# A nanobody against a Vibrio antirestriction protein

A tryptophan marked this site, sitting on a target helix with aliphatic side chains to one side and an aspartate one turn to the other. The target was an antirestriction protein from Vibrio, possibly just one domain of it, and the binder was a nanobody.

Target sequence: MIVPSKDRLDFLPSMCGTKKSNFNLFEANLYRLAENKITGYSGSYWEFCKHETSIGTAYWLYPNLGDVELTQADNWFHEVVKDETAGIALSLMMLNLFIWYWHDKQDSELQRHYQNRYDALREYALTRSDADTIFRFLD

Starting nanobody: QVQLQESGGGLVQAGGSLRLSCAASGNSRSLNKVGWYRQAPGKEREFVAAIYLGVVLFYADSVKGRFTISRDNAKNTVYLQMNSLKPEDTAVYYCASGGREYWGQGTQVTVSS

In silico complex, binder last:
Amino acid sequence: MIVPSKDRLDFLPSMCGTKKSNFNLFEANLYRLAENKITGYSGSYWEFCKHETSIGTAYWLYPNLGDVELTQADNWFHEVVKDETAGIALSLMMLNLFIWYWHDKQDSELQRHYQNRYDALREYALTRSDADTIFRFLD
Amino acid sequence: QVQLQESGGGLVQAGGSLRLSCAASGNSRSLNKVGWYRQAPGKEREFVAAIYLGVVLFYADSVKGRFTISRDNAKNTVYLQMNSLKPEDTAVYYCASGGREYWGQGTQVTVSS
Repeated sequence: MIVPSKDRLDFLPSMCGTKKSNFNLFEANLYRLAENKITGYSGSYWEFCKHETSIGTAYWLYPNLGDVELTQADNWFHEVVKDETAGIALSLMMLNLFIWYWHDKQDSELQRHYQNRYDALREYALTRSDADTIFRFLD
Repeated sequence: QVQLQESGGGLVQAGGSLRLSCAASGNSRSLNKVGWYRQAPGKEREFVAAIYLGVVLFYADSVKGRFTISRDNAKNTVYLQMNSLKPEDTAVYYCASGGREYWGQGTQVTVSS
């Protein structure tokens, strides 16, 4: 599941597409999202994770912080969760936002890419014991 | 129904700054996906910047490092801070929400050399 350190340089290109500008944009915004949604977040080491599904490889990241306080004000979510639970939730949120971004930019290739990454991670997330928590955050 | 009103446009010399505002009325979730677009005479409307969920930021390459988009949740307002303006930035600027479903009437920005 966790990507070995020797393979970390290939992770973001695999998740976000091979152009440096695309995966740099994704990573920078993921950290901004974490700062907004995780109470007291001030940076951390992030684990890179993948899992094969029947519809493609699921990719996600999580902050290596242990339990975190995750908040989504729009749907009144406020819970202490495992760092990987938060990471999957934030990764799904980021992937969904990038689907909409590339749709609005009229780039159907990148829109399809992010749709495929989102669908695979969603399939994986539905198999997890913390699925309810993840999808209540995203609701 | 969402209503958007742009303001803050005007005439400014090259190198100057302006701050545009996009005020929304109606459902507060209408600001979850807000973008700025611009249209110069005789050209197609082009993307400038977007802010999703008040935190996720996107910029066109032509404005990166010069323009900053932000949201004030208390005022239901999205701002576009435009610095180091160039004559090429001259256009009518529009804010849009809901994935380009709702548009304001636009505000003119004119940058003189």

All structures and binding changes here came from computation, and none was checked by measurement. Residues are numbered sequentially along each chain, without an antibody numbering scheme. Each design mutated the incumbent, the best nanobody so far, and was compared with it.

## CDR2 and the target helices

The first design was V55D/G99H. Binder V55 lay against target L33 and N36 and made a backbone hydrogen bond to target R32, while G99 in CDR3 only grazed target D104. The pair was predicted to be very harmful, and no reliable pose emerged. Placing a carboxylate against a leucine may have been costly, but the histidine could also have been responsible.

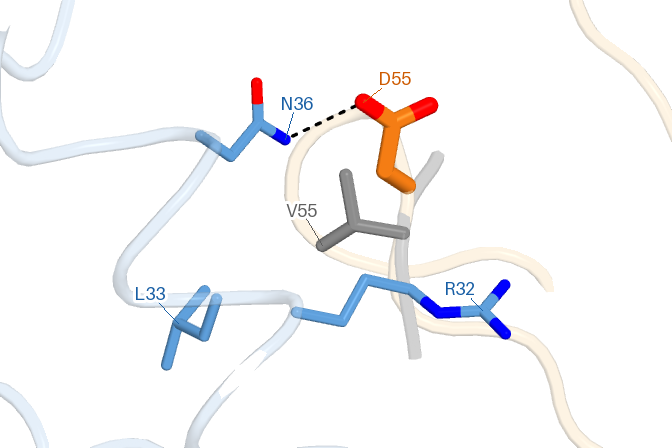
V55D beside target R32, L33 and N36, with the old side chain gray, the new one orange and target residues blue. The close-ups each come from a single predicted structure, whose polar contacts are dashed; the text goes by what most predictions agree on, which may be fewer bonds.

V56L lengthened a valine that rested on target N29 and L97. It was expected to reduce affinity sharply, with no convincing placement of the nanobody. Leucine is just as nonpolar but longer and branched farther out, so the space probably demanded a particular shape.

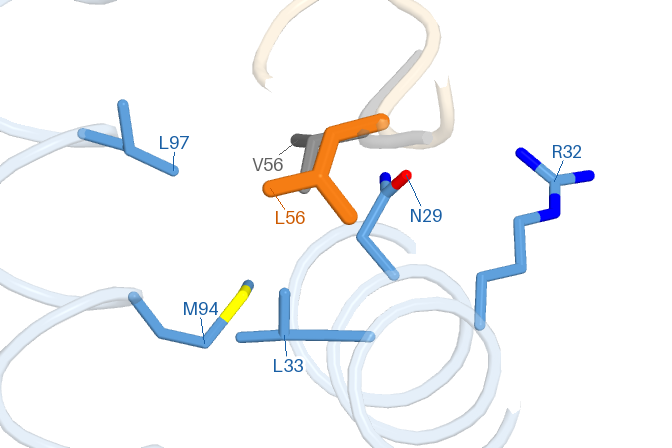
V56L among target N29, R32, L33, M94 and L97.

Y52H replaced a tyrosine that touched target L97 and Y101 and hydrogen-bonded to target D104. This was predicted to be harmless, though no improvement, and the incumbent stayed. H52 kept only L97, and binder K33 and L53 lost contact with target W100 and L97, respectively. However, framework Y37 and F47 now reached target D104, Y37 with a hydrogen bond, which may have compensated.

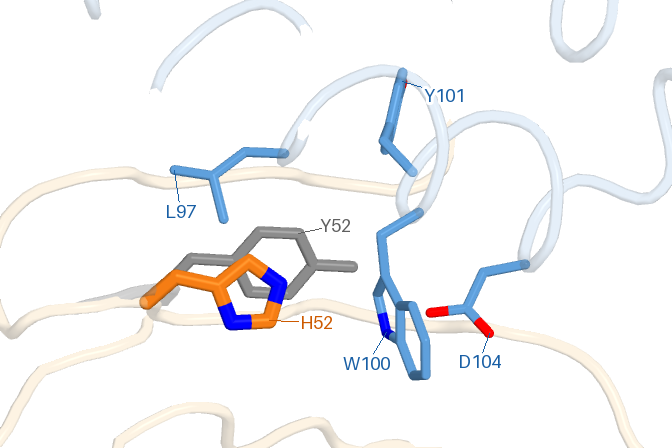
Y52H with target L97, W100, Y101 and D104.

V56T changed the valine against target N29 and L97 in a different way. The mutation was predicted to be strongly harmful, leaving the pose uncertain. Threonine has nearly valine's shape but swaps a methyl for a hydroxyl. Together with V56L, this suggested that the position needed both a compact shape and a nonpolar surface.

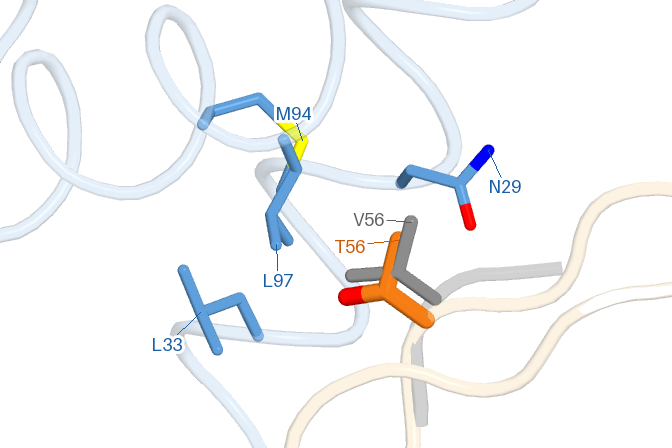
V56T near target N29, L33, M94 and L97.

In F58L/Y59R, the binder's phenylalanine had nestled against target L25, F98 and Y101, while its tyrosine had no lasting partner. A large loss of affinity was expected, and no trustworthy complex was obtained. Leucine may have filled this aromatic patch poorly, although the effect of the arginine could not be separated.

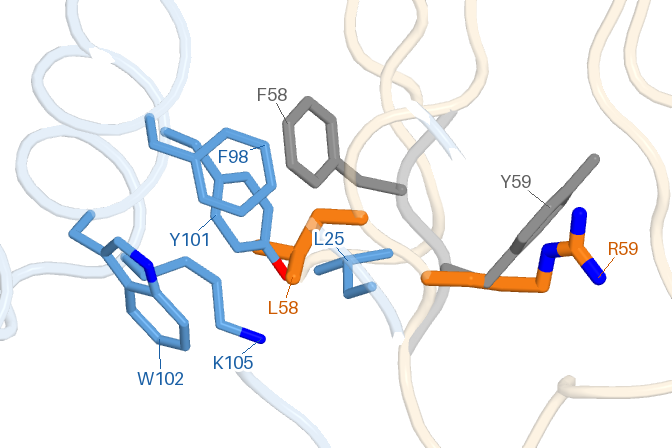
F58L/Y59R laid onto the earlier design's pose, with target L25, F98, Y101, W102 and K105.

## Around target W100 and L97

K33R altered a CDR1 lysine that lay on target W100 and formed a salt bridge with target D104. It was expected to enhance affinity, and this design became the incumbent. Arginine preserved both interactions, and binder Y52 now also touched target W100. The flat guanidinium group plausibly suited the indole ring better while still pairing with the carboxylate.

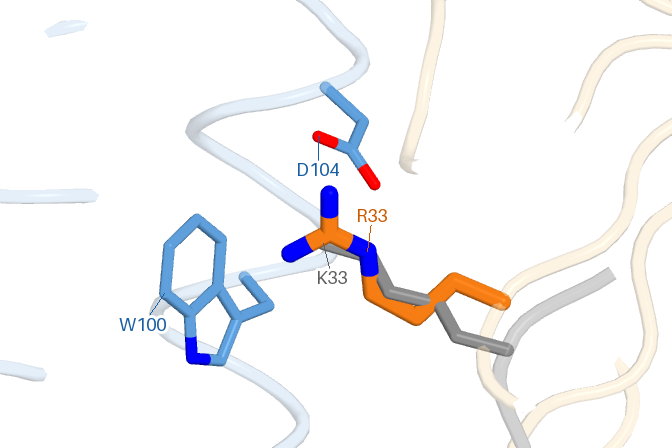
K33R beside target W100 and D104.

Y52K/L57I came next. Binder Y52 contacted target L97, W100, Y101 and D104, and L57 leaned on target R32 while its backbone hydrogen-bonded to target N29. The combination was predicted to be severely harmful and gave no dependable pose. Lysine removed a ring from a largely hydrophobic patch, and isoleucine added branching beside a bonded backbone; either might have mattered.

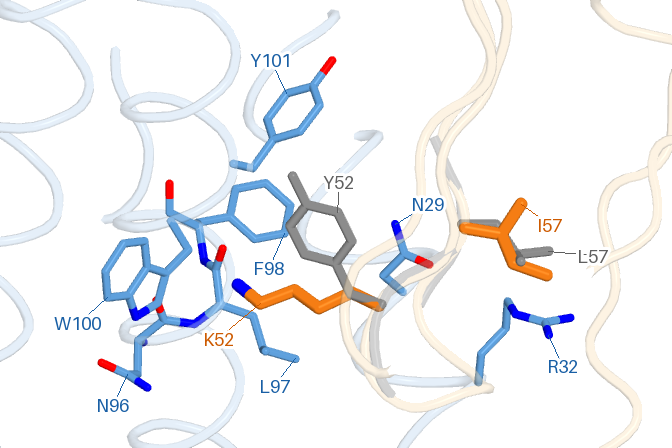
Y52K/L57I overlaid on the earlier design's pose, with target N29, R32, N96, L97, F98, W100 and Y101.

G99N put a side chain on the glycine that just brushed target D104. Affinity was expected to fall. N99 touched target W100, and binder N32 and Y37 gained hydrogen bonds to target D74 and D104, respectively. Meanwhile, binder Y52 lost target Y101 and its bond to D104, and binder L53 left target L97. The added side chain seemed to shift the nanobody at the expense of CDR2.

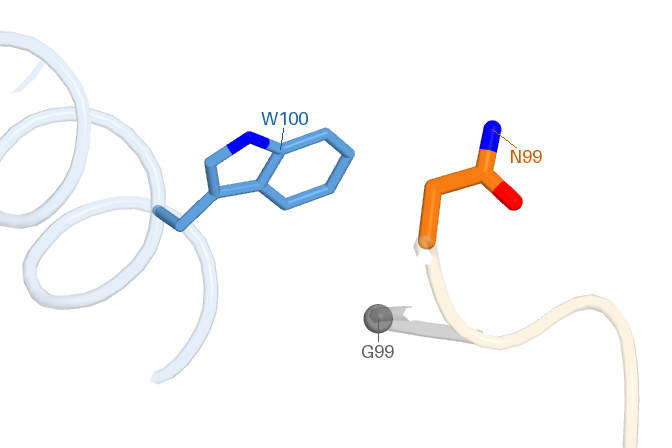
G99N and target W100, with the old binder laid onto the new pose.

L53F enlarged a leucine that sat against target L97. The mutation was predicted to be harmful. Phenylalanine touched the same residue and found no new partner, so the contacts did not explain the loss.

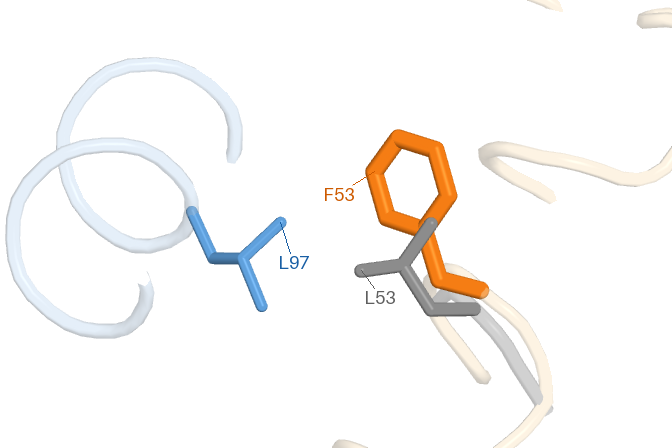
L53F next to target L97.

Y52S/L57A trimmed both the tyrosine spanning target L97, W100, Y101 and D104 and the leucine beside target N29 and R32. It was expected to reduce affinity greatly, and the binding mode was unresolved. Two small side chains probably buried too little surface, though neither mutation was tested alone.

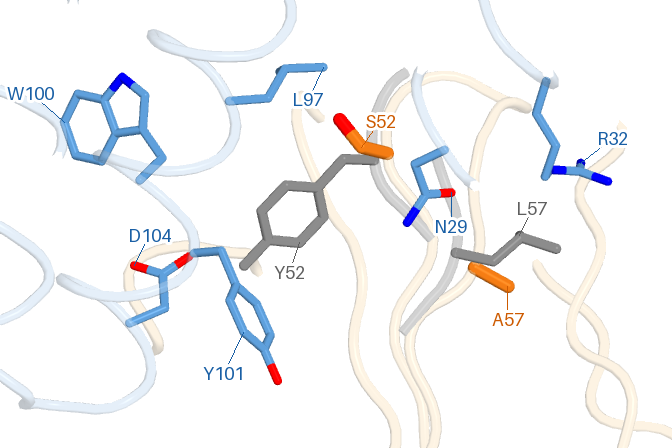
Y52S/L57A placed on the earlier design's pose, with target N29, R32, L97, W100, Y101 and D104.

Y52H/V56S changed that same tyrosine along with the valine on target N29 and L97. The prediction was of great harm, with no credible pose. Serine was the likelier cause, since Y52H had been tolerated before K33R and polar threonine at 56 had not.

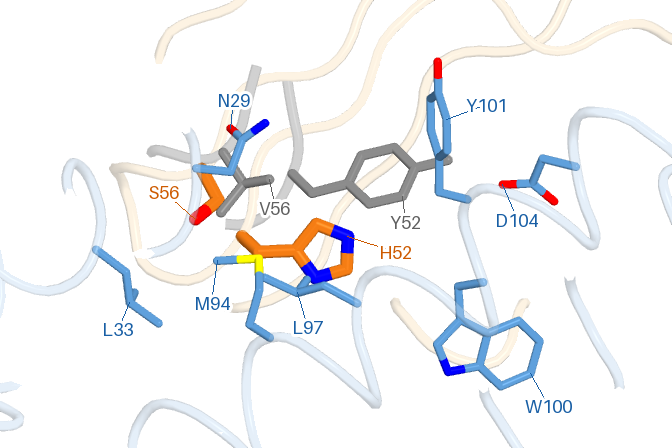
Y52H/V56S amid target N29, L33, M94, L97, W100, Y101 and D104.

## The R32 helix and the D104 side of the site

V55I/Y59L paired mutations at the valine against target R32, L33 and N36 and at the tyrosine without a stable contact. It was predicted to be very helpful and took over as the incumbent, retaining K33R. I55 kept the same neighbours and backbone bond, and L59 remained unengaged. Elsewhere, binder R33 gained a hydrogen bond to the backbone of target W100, and binder R100 met target D104. Isoleucine may have filled its space more fully, but an indirect effect of L59 was also possible.

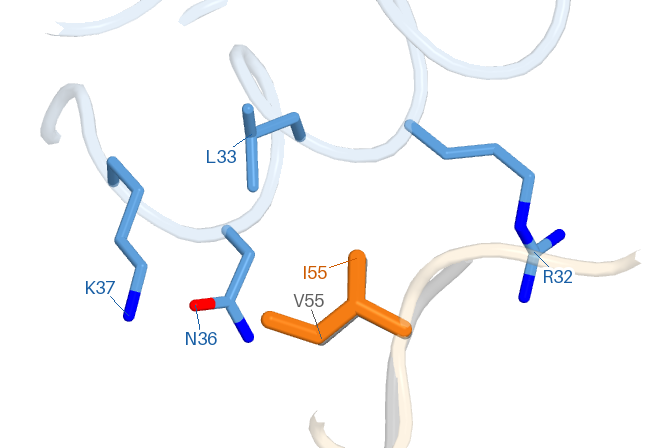
V55I beside target R32, L33, N36 and K37.

R33Y/I55V restored the valine beside target R32, L33 and N36 and replaced an arginine that now engaged target W100, H103 and D104. A steep drop in affinity was expected, and the nanobody could not be placed reliably. Earlier incumbents had docked with V55, which pointed to the lost salt bridge, though the reversion may have contributed.

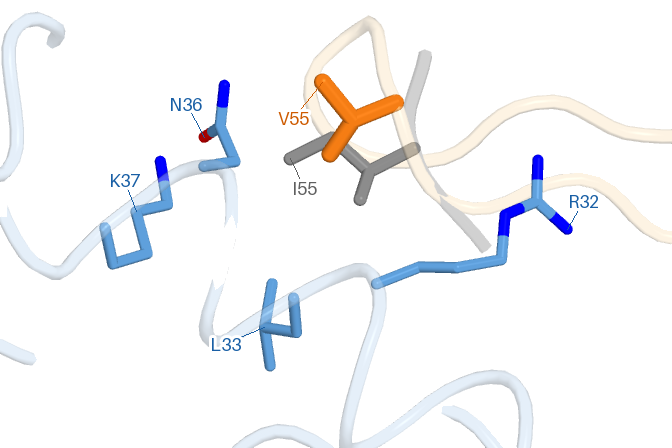
I55V with target R32, L33, N36 and K37.

R33W/G99N changed the same arginine and the glycine skimming target H103 and D104. This design was predicted to be highly harmful. W33 lay on target L97 and W100, and N99 on W100, but the salt bridge and hydrogen bonds of position 33 were gone. Binder Y37 and F47 reached target D104, while F47 lost target K105 and binder Y52 lost target W100 and Y101. Aromatic bulk apparently did not replace charge, although G99N alone had already been unfavorable.

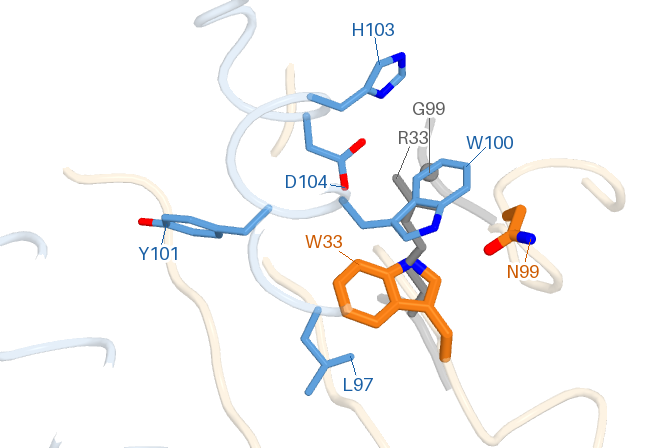
R33W/G99N with target L97, W100, Y101, H103 and D104.

R33N alone shortened the arginine that met target W100, H103 and D104. It was expected to reduce affinity drastically, and no well-defined complex resulted. Asparagine can hydrogen-bond but is short and neutral, which suggested that reach, positive charge or both were needed.

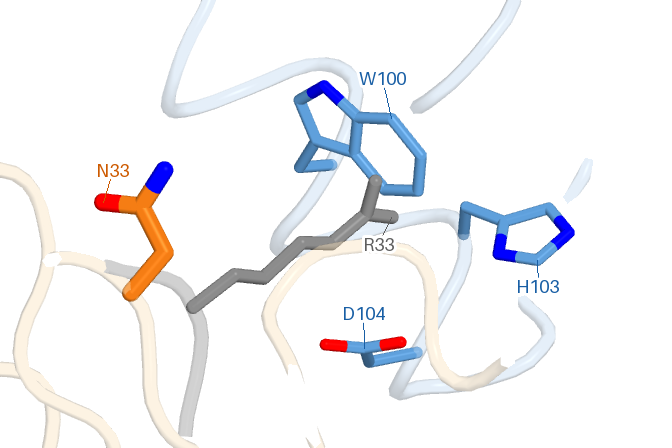
R33N near target W100, H103 and D104.

## What the target asked of a binder

The best design overall was K33R/V55I/Y59L, with a confidently modelled interface and an expected affinity far above that of the start.

Final nanobody: QVQLQESGGGLVQAGGSLRLSCAASGNSRSLNRVGWYRQAPGKEREFVAAIYLGIVLFLADSVKGRFTISRDNAKNTVYLQMNSLKPEDTAVYYCASGGREYWGQGTQVTVSS

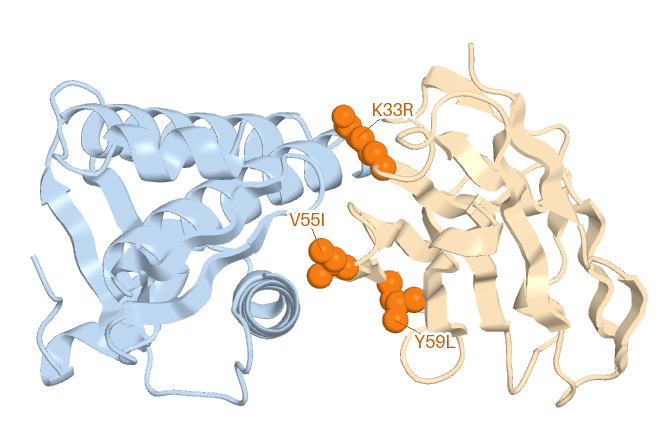
The whole final complex, target pale blue and binder pale orange, with side chains that differ from the start as orange spheres.

The predictions favored a long cation at binder position 33, with arginine preferred, lying on target W100 and pairing with D104. Binder F47 against target Y101 and K105, and binder R100 against target D104 and Q106, completed that side, though neither was varied.

In CDR2, they favored a ring at 52, leucine over phenylalanine at 53, and valine at 56, all around target L97. Isoleucine at 55, against target L33, was favored in combination with L59. Binder L57 on target R32 and binder F58 on target L25, F98 and Y101 seemed worth keeping, though both were changed only in pairs. The backbone bonds from binder 55 and 57 to target R32 and N29 persisted from start to finish.

The predictions argued against neutral residues at 33, replacing glycine at 99, a longer or more polar side chain at 56 and, less certainly, an acid at 55.